# Mutational analysis of a minibinder against a molybdopterin synthase sulfur carrier subunit

The target is the molybdopterin synthase sulfur carrier subunit from Euryarchaeota.

Target sequence: MVKVKLFANFREIAGVREVEIDARDVYELLNKLVVEFPKMRELVFEGDRVREYVNIMVNEDLVRGNKDLSPSDVVAIFPPVSGGK

Starting binder sequence: SLERKLKEIRDLKNIYRVLQILKKNIKKIPSNVNFEKLFKELVELIVKGEFNKEEFIKKYSEKEVSKEDLEKLIQLAALAYFEVIDEYIDELQ

A model of the two together, with the target as the first chain:
């Protein structure tokens, strides 16, 4: 189970600061996340693509595409600070 | 006024807290640039709600830090800011 930290709008929709998700990579994690929290789908996806405004950090590394995940990983999901990008 | 002074104190407290988190997370950016002024300005703008990404990058890119490193710094500062905001929300409960 990968620990997922949710901030700002993501935290507000989920109602929790953290959730654990069983996922092998970032895209699987995001898909499972929006299944559990359907209102989050419009924040995360535009069609089948992950929105540019979704910032993802795996441990201490910022991620721009898909990345394999290990159970010891911590994933942070957060929006931009003002300005939208 | 009292409200303005209270906001100024809160902003200073939040700036300090964000800077402490940011400094812990930023060890991977080269130290050959004086980051203290850059970090302070970035965090002050974010906490005060005055941050503009394009203007900040234009001001600092290619003179002190690459655009790629500035974008990473901005994302790390955003995360630090949201961690401080989360702590504040929890304290209100």
């Amino acid at each position: 189970m990968v620990k997922v930290k949710l901030f700002a709008n993501f935290r507000e929709i989920a109602g929790v600061r953290e959730v654990e998700i069983d996922a092998r990579d970032v895209y699987e994690l995001l898909n499972k996340l929006v299944v559990e929290f359907p209102k989050m789908r419009e924040l995360v996806f535009e069609g089948d693509r992950v929105r540019e405004y979704v910032n993802i950090m795996v441990n201490e590394d910022l991620v721009r595409g898909n990345k394999d995940l290990s159970p010891s990983d911590v994933v942070a999901i957060f929006p931009p600070v003002s300005g939208g990008k | 006024s009292l409200e303005r002074k209270l906001k100024e104190i809160r902003d200073l407290k939040n700036i300090y807290r964000v800077l402490q988190i940011l400094k812990k997370n930023i060890k991977k950016i080269p130290s050959n640039v004086n980051f203290e002024k850059l970090f302070k300005e970035l965090v002050e703008l974010i906490v005060k709600g005055e941050f503009n990404k394009e203007e900040f990058i234009k001001k600092y890119s290619e003179k002190e830090v690459s655009k790629e490193d500035l974008e990473k710094l901005i994302q790390l500062a955003a995360l630090a800011y949201f961690e401080v905001i989360d702590e504040y929300i929890d304290e209100l409960q």

All structures and binding outcomes described here are computational predictions rather than assay results.

## 1. I46V/Y81L

Binder Ile46, in helix 2, rests against target Val81, which binder Tyr81 in helix 4 only grazes. Predicted binding is reduced, and the starting design remains the parent sequence. Both smaller side chains keep these contacts, while binder Phe51 reaches target Val81 and binder Lys5 pairs with target Glu12. The contacts do not explain the decline.

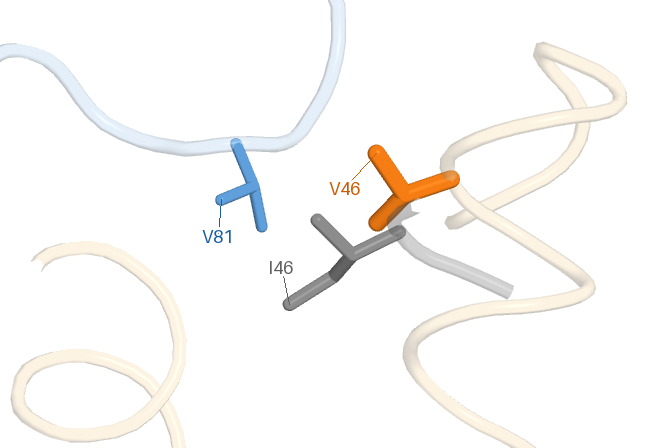
I46V near target Val81, with the earlier binder superposed on the new pose; in the close-ups, old side chains are gray, new ones orange and target residues blue. Each close-up shows one of several predicted models, with close polar atoms joined by dashes; the text follows the consensus of the predictions, so the two can differ.

## 2. L76Y/L79F

In binder helix 4, Leu76 brushes target Met57, and Leu79 lies against target Phe7, Met57 and Phe78. The variant is predicted to bind better and becomes the parent sequence. Tyr76 covers target Met57 and Leu62 and hydrogen-bonds to the Leu62 backbone, while Phe79 adds target Ala76 to the leucine's contacts. Binder Glu83 also gains a salt bridge to target Lys5. The rings probably fill this hydrophobic strand surface more completely, although their contributions cannot be separated.

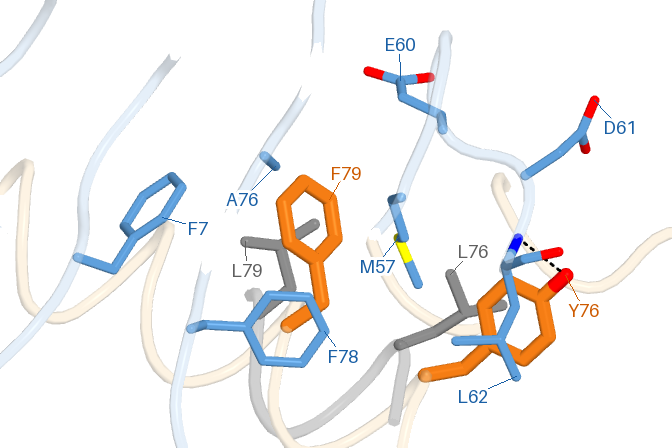
L76Y and L79F with target Phe7, Met57, Leu62, Ala76 and Phe78.

## 3. Y76G/A78L/F79V

Binder Tyr76 and Phe79 cover the patch around target Met57, and binder Ala78 sits against target Phe78. Predicted binding is sharply reduced, and no reliable bound arrangement emerges. Removing both rings probably strips away much of the hydrophobic contact, and glycine may also destabilize helix 4.

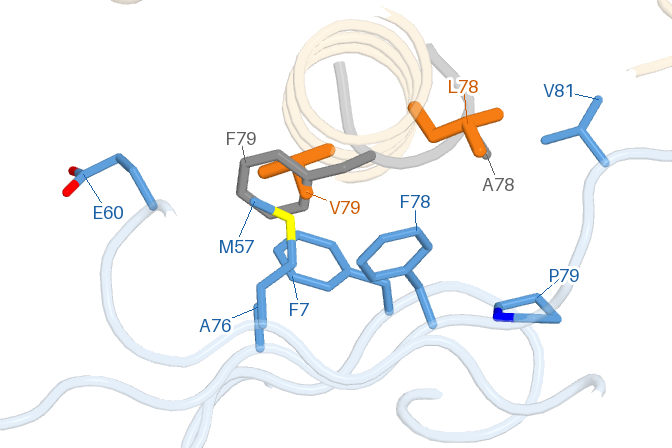
A78L and F79V with target Phe7, Met57, Phe78 and Val81.

## 4. Y76K/D86P

Binder Tyr76 contacts target Met57 and Leu62, while Asp86, further along helix 4, touches target Phe7 and forms a salt bridge with target Arg11. The variant strongly underperforms in silico. Lys76 keeps target Leu62 and bonds to the Glu60 backbone but leaves Met57. Pro86 stays against target Phe7 and Arg11 without the salt bridge and, lacking an amide hydrogen, may distort the helix.

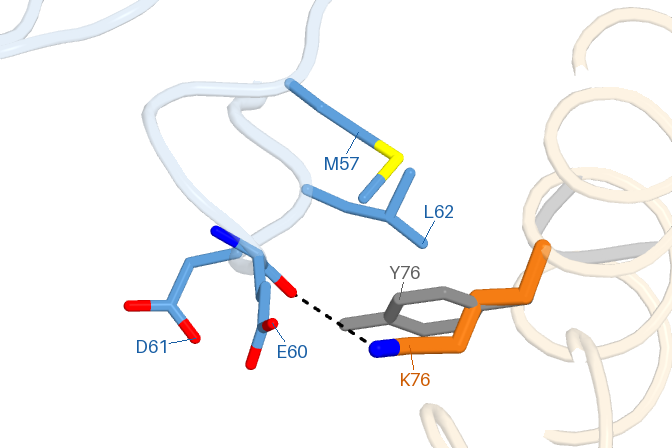
Y76K with target Met57, Glu60, Asp61 and Leu62.

## 5. K53E/A78I

Binder Lys53, in helix 3, has marginal contact with target Ser82, and binder Ala78 meets target Phe78. The variant is a much poorer predicted binder. Glu53 makes no persistent contact. Ile78 additionally reaches target Val81, but binder Phe82 loses target Pro80. The branched side chain may crowd this loop, though the charge reversal could also contribute.

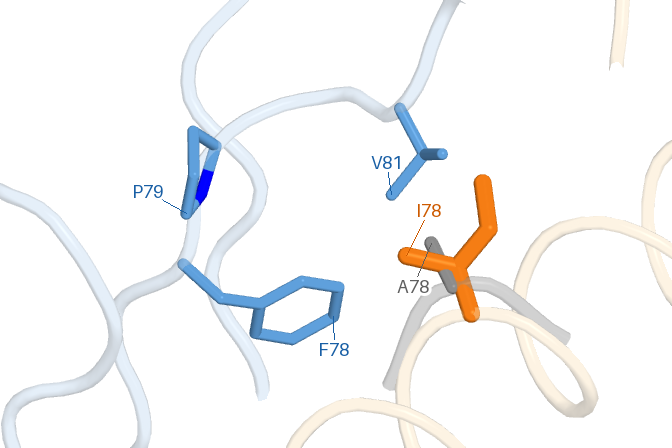
A78I with target Phe78, Pro79 and Val81.

## 6. Q75L/E83Y/D86I

Along binder helix 4, Gln75 hydrogen-bonds to target Asn55, Glu83 pairs with target Lys5, and Asp86 pairs with target Arg11. Together the mutations are predicted to diminish binding severely, leaving the binder's placement uncertain. None of the replacements can form a salt bridge, and leucine cannot supply the glutamine's hydrogen bond. The polar border of the site probably needs polar partners.

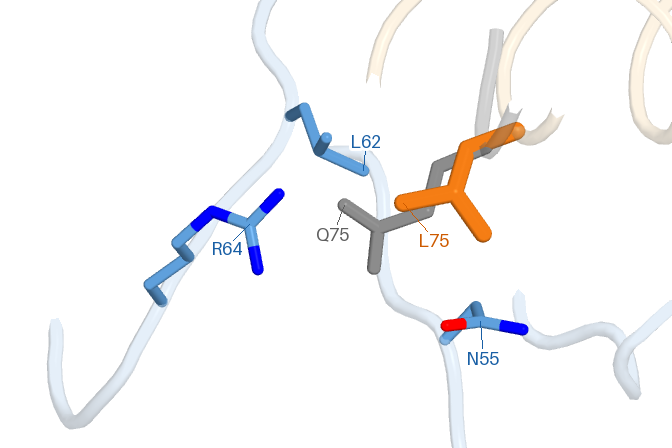
Q75L with target Asn55, Leu62 and Arg64.

## 7. E83L/D86K

Binder Glu83 and Asp86 flank target Phe7 and pair with target Lys5 and Arg11, respectively. Predicted binding is greatly reduced, with no dependable model of the complex. A likely cause is that both acids disappear while a positive charge is introduced beside target Arg11.

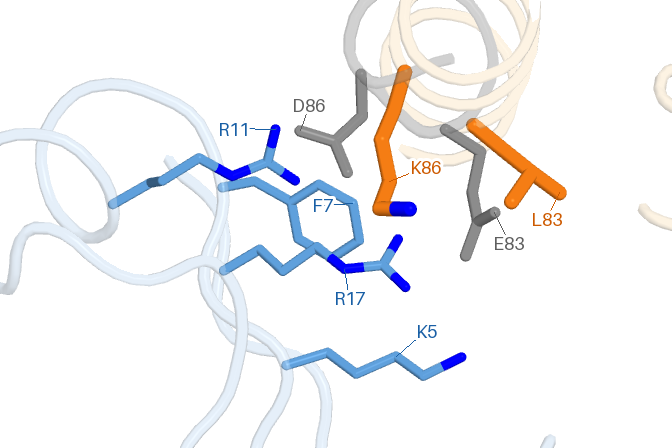
E83L and D86K with target Lys5, Phe7, Arg11 and Arg17.

## 8. K24M/N25Y/D86N

Binder Lys24 and Asn25, in helix 1, only skim target Glu60, while binder Asp86 touches target Phe7 and pairs with Arg11. The variant outperforms in silico, and all three mutations enter the parent sequence.

Met24 has no lasting target contact, but Tyr25 lies against target Met57 and Glu60. Asn86 exchanges the salt bridge for hydrogen bonds to target Arg11 and the Leu6 backbone. Binder Ile89 now meets target Arg11, and binder Tyr76 bonds to the target Glu60 backbone. The added ring may help, as may an amide that both donates and accepts hydrogen bonds, but neither is tested alone.

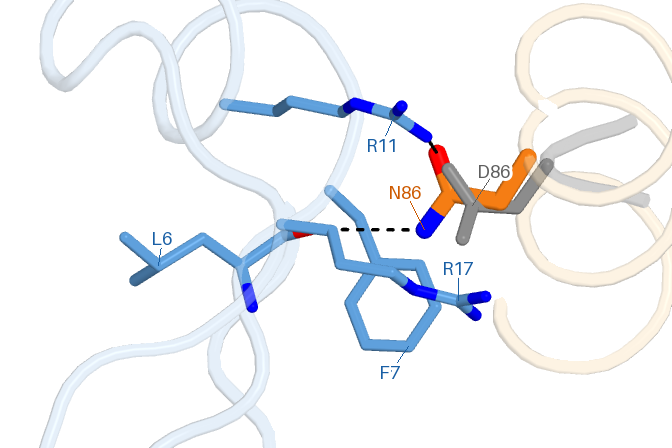
D86N with target Leu6, Phe7, Arg11 and Arg17.

## 9. F39S/E50R

Neither binder Phe39, in helix 2, nor Glu50, in the following loop, contacts the target consistently. Predicted binding is improved, and both mutations are carried into the parent sequence. The new residues also make no stable target contact, and the only gain is a backbone hydrogen bond between binder Asn86 and target Arg11. Any effect is presumably indirect.

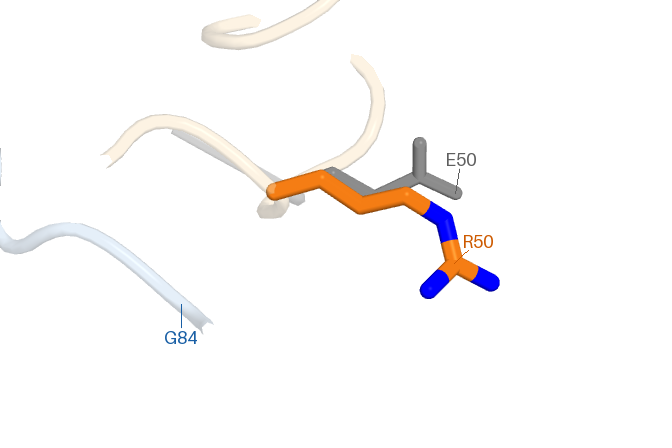
E50R with target Gly84.

## 10. F51G/E83K

Binder loop residue Phe51 shares a backbone hydrogen bond with target Gly84, and binder Glu83 engages target Lys5 and Phe7. The variant is predicted to bind far worse. Gly51 loses its hold on the target's tail, and Lys83 pairs with target Glu60 instead of Lys5. Binder Lys28 and Tyr76 both lose interactions with that glutamate. The new salt bridge may displace existing contacts, while glycine may loosen the loop.

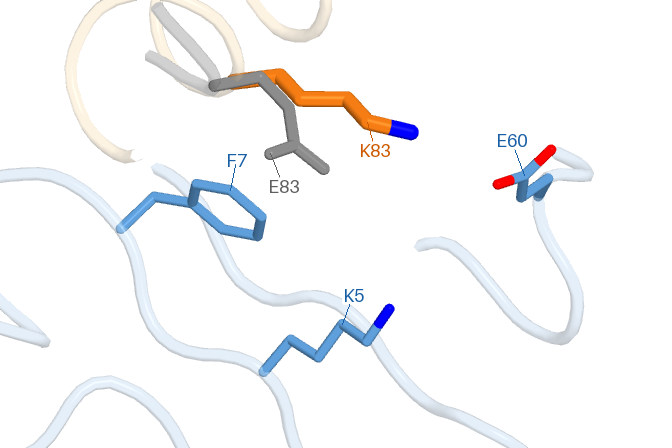
E83K with target Lys5, Phe7 and Glu60.

## 11. R50K/Q75W/F79L

Binder Arg50 has no regular target partner, Gln75 bonds to target Asn55, and Phe79 contacts target Phe7, Met57, Ala76 and Phe78. The result is a far poorer predicted binder. Lys50 remains unengaged. Trp75 lies against target Met57 and Leu62 without the Asn55 bond, Leu79 no longer reaches target Ala76, and binder Tyr25 loses target Met57. The bulky indole may intrude on its neighbors while leucine underfills the central patch.

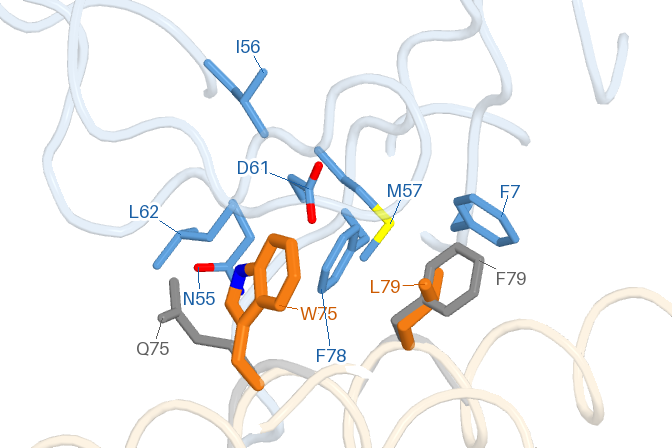
Q75W and F79L with target Phe7, Asn55, Met57, Leu62 and Phe78.

## 12. Y76K/N86D

Binder Tyr76 contacts target Met57, Leu62 and the Glu60 backbone, and binder Asn86 hydrogen-bonds to target Leu6 and Arg11. Predicted binding is markedly reduced. Lys76 retains only a faint contact with target Glu60, and binder Tyr25 and Lys28 also lose contacts nearby. Asp86 forms salt bridges with target Arg11 and Arg17, but these apparently cannot offset the lost packing and hydrogen bonds.

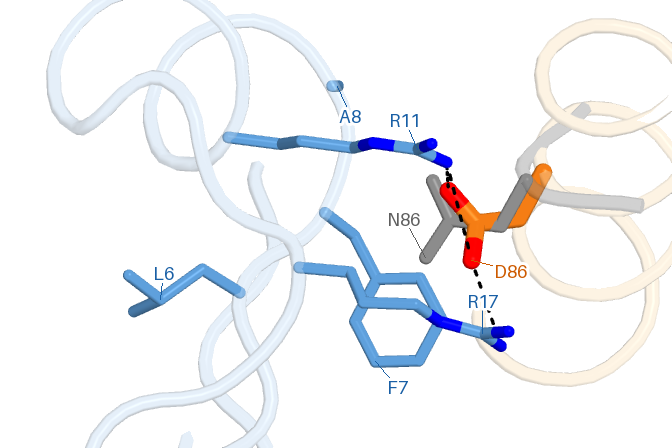
N86D with target Leu6, Phe7, Arg11 and Arg17.

## 13. N52E/E83A

Binder loop residue Asn52 lightly touches target Gly84, while binder Glu83 pairs with target Lys5 and rests on Phe7. The variant underperforms in silico. Glu52 grazes target Gly83, and Ala83 loses the salt bridge and most of the Phe7 contact. Binder Asn86 gains a bond to the target Ala8 backbone but loses bonds to Leu6 and Arg11. Glu83 may therefore help position this end of the helix.

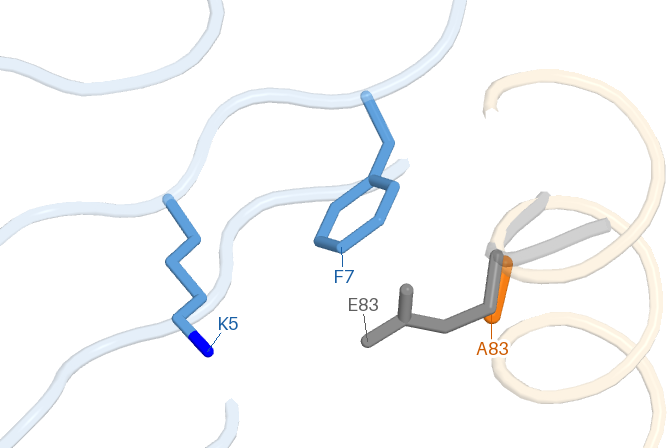
E83A with target Lys5 and Phe7.

## 14. K28Y/F82M

Binder Lys28, in helix 1, lies against target Glu60 and pairs with Asp61. Binder Phe82, in helix 4, nestles among target Phe7, Ala8, Phe78, Pro79 and Pro80. The mutations are predicted to diminish binding drastically, and the complex cannot be modelled with confidence. Tyrosine cannot keep the salt bridge, and flexible methionine is probably a poor substitute for a flat ring among aromatics and prolines.

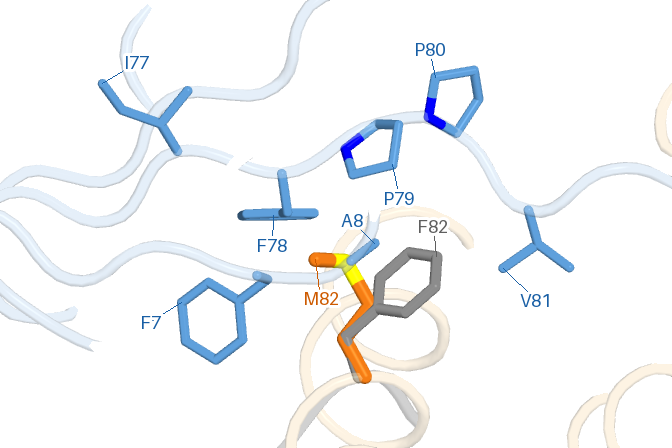
F82M with target Phe7, Ala8, Phe78, Pro79 and Pro80, the variant superposed on the earlier design's pose.

## 15. F51A/Y76M

Binder Phe51 bonds through its backbone to target Gly84, and binder Tyr76 combines hydrophobic contact with a bond to the target Glu60 backbone. The variant is predicted to bind much worse. Ala51 only brushes target Val81 and Ser82. Met76 keeps target Met57 and Leu62 but lacks the hydrogen bond, and binder Lys53 approaches the like-charged target Arg64. Since alanine also loses the Gly84 bond, the Phe51 ring may hold the loop in place.

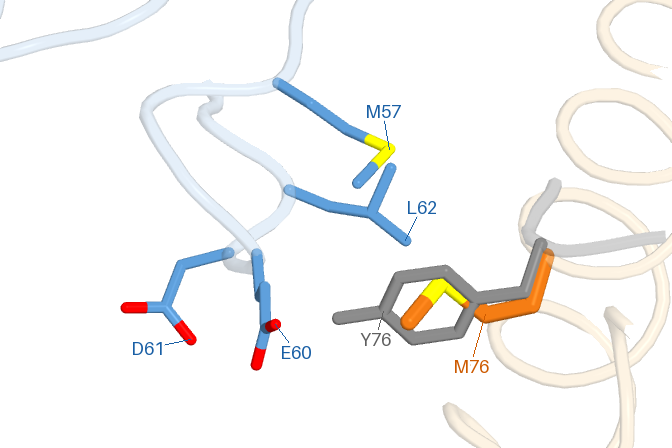
Y76M with target Met57, Glu60, Asp61 and Leu62.

## 16. R50S/K72L/A78V

Binder Arg50 makes no sustained target contact, while Lys72 and Ala78, in helix 4, meet target Leu62 and Phe78, respectively. Predicted binding is reduced. Ser50 stays unengaged, and Leu72 largely withdraws from target Leu62. Val78 adds target Pro80 and Val81, but binder Tyr76, Phe79 and Phe82 lose target Met57, Ala76 and Pro80, respectively. As with isoleucine, extra bulk at binder position 78 may keep the rings from seating fully.

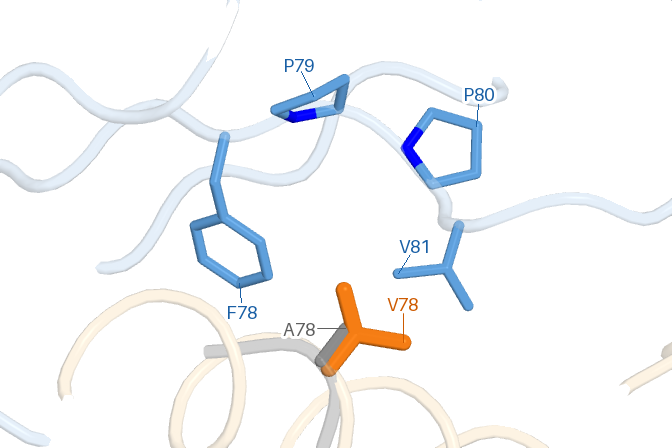
A78V with target Phe78, Pro79, Pro80 and Val81.

## 17. Y76L/N86D

Binder Tyr76 covers target Met57 and Leu62 and bonds to the Glu60 backbone, while binder Asn86 bonds to target Leu6 and Arg11. The variant is a poorer predicted binder. Leu76 preserves the hydrophobic contacts without the hydrogen bond. Asp86 trades its hydrogen bonds for a salt bridge to target Arg11, which binder Ile89 no longer touches. The decline is smaller than for Y76K/N86D, which differs only at position 76, suggesting that hydrophobic coverage matters there.

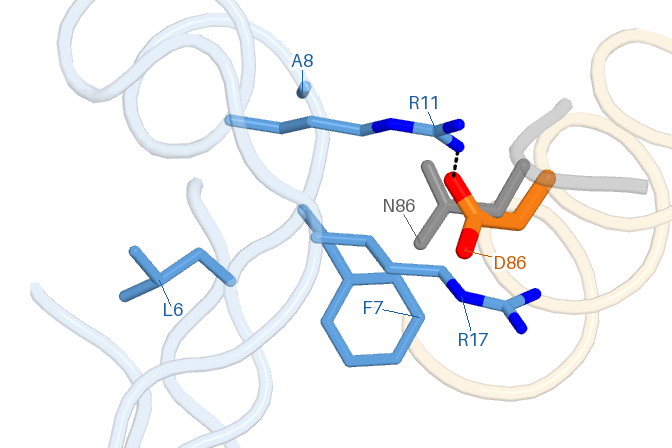
N86D with target Leu6, Phe7, Ala8, Arg11 and Arg17.

## Final design and target preferences

The best design is variant 9, which carries K24M/N25Y/F39S/E50R/L76Y/L79F/D86N. It is predicted to bind far better than the starting design, and its interface is modelled with confidence.

Final binder sequence: SLERKLKEIRDLKNIYRVLQILKMYIKKIPSNVNFEKLSKELVELIVKGRFNKEEFIKKYSEKEVSKEDLEKLIQYAAFAYFEVINEYIDELQ

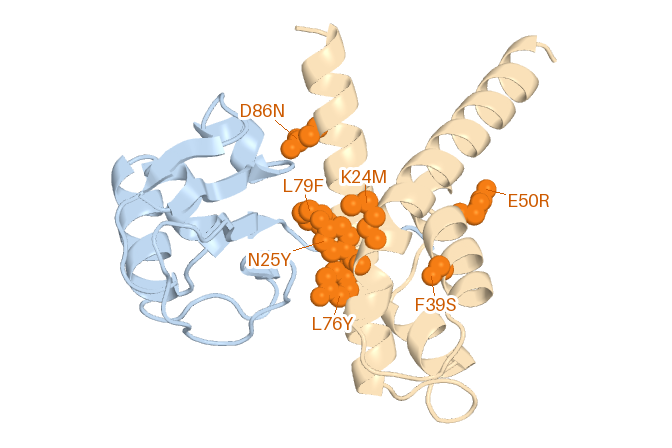
The final complex, with the target in pale blue, the binder in pale orange and side chains that differ from the start as orange spheres.

Every variant combines mutations, so preferences at single positions are inferences. The predictions favor an aromatic face on binder helix 4, with Tyr76, Phe79 and Phe82 covering target Phe7, Met57, Leu62 and Phe78, and a small Ala78 between them. Binder Tyr25 extends this coverage from helix 1, while Ile46 and Phe51 hold the target's tail at Val81 and Gly84.

Around this core, the predictions favor matched polar side chains: binder Gln75 for target Asn55, Lys28 for target Asp61, Glu83 for target Lys5, and Asp90 for target Arg11 and Arg17. At binder position 86, the best design uses a neutral amide that reaches both target Arg11 and the Leu6 backbone.

The predictions disfavor replacing the aromatic residues, enlarging binder Ala78, putting glycine or proline into helix 4, placing lysine opposite the target's basic residues, and exchanging the polar border for hydrophobic side chains.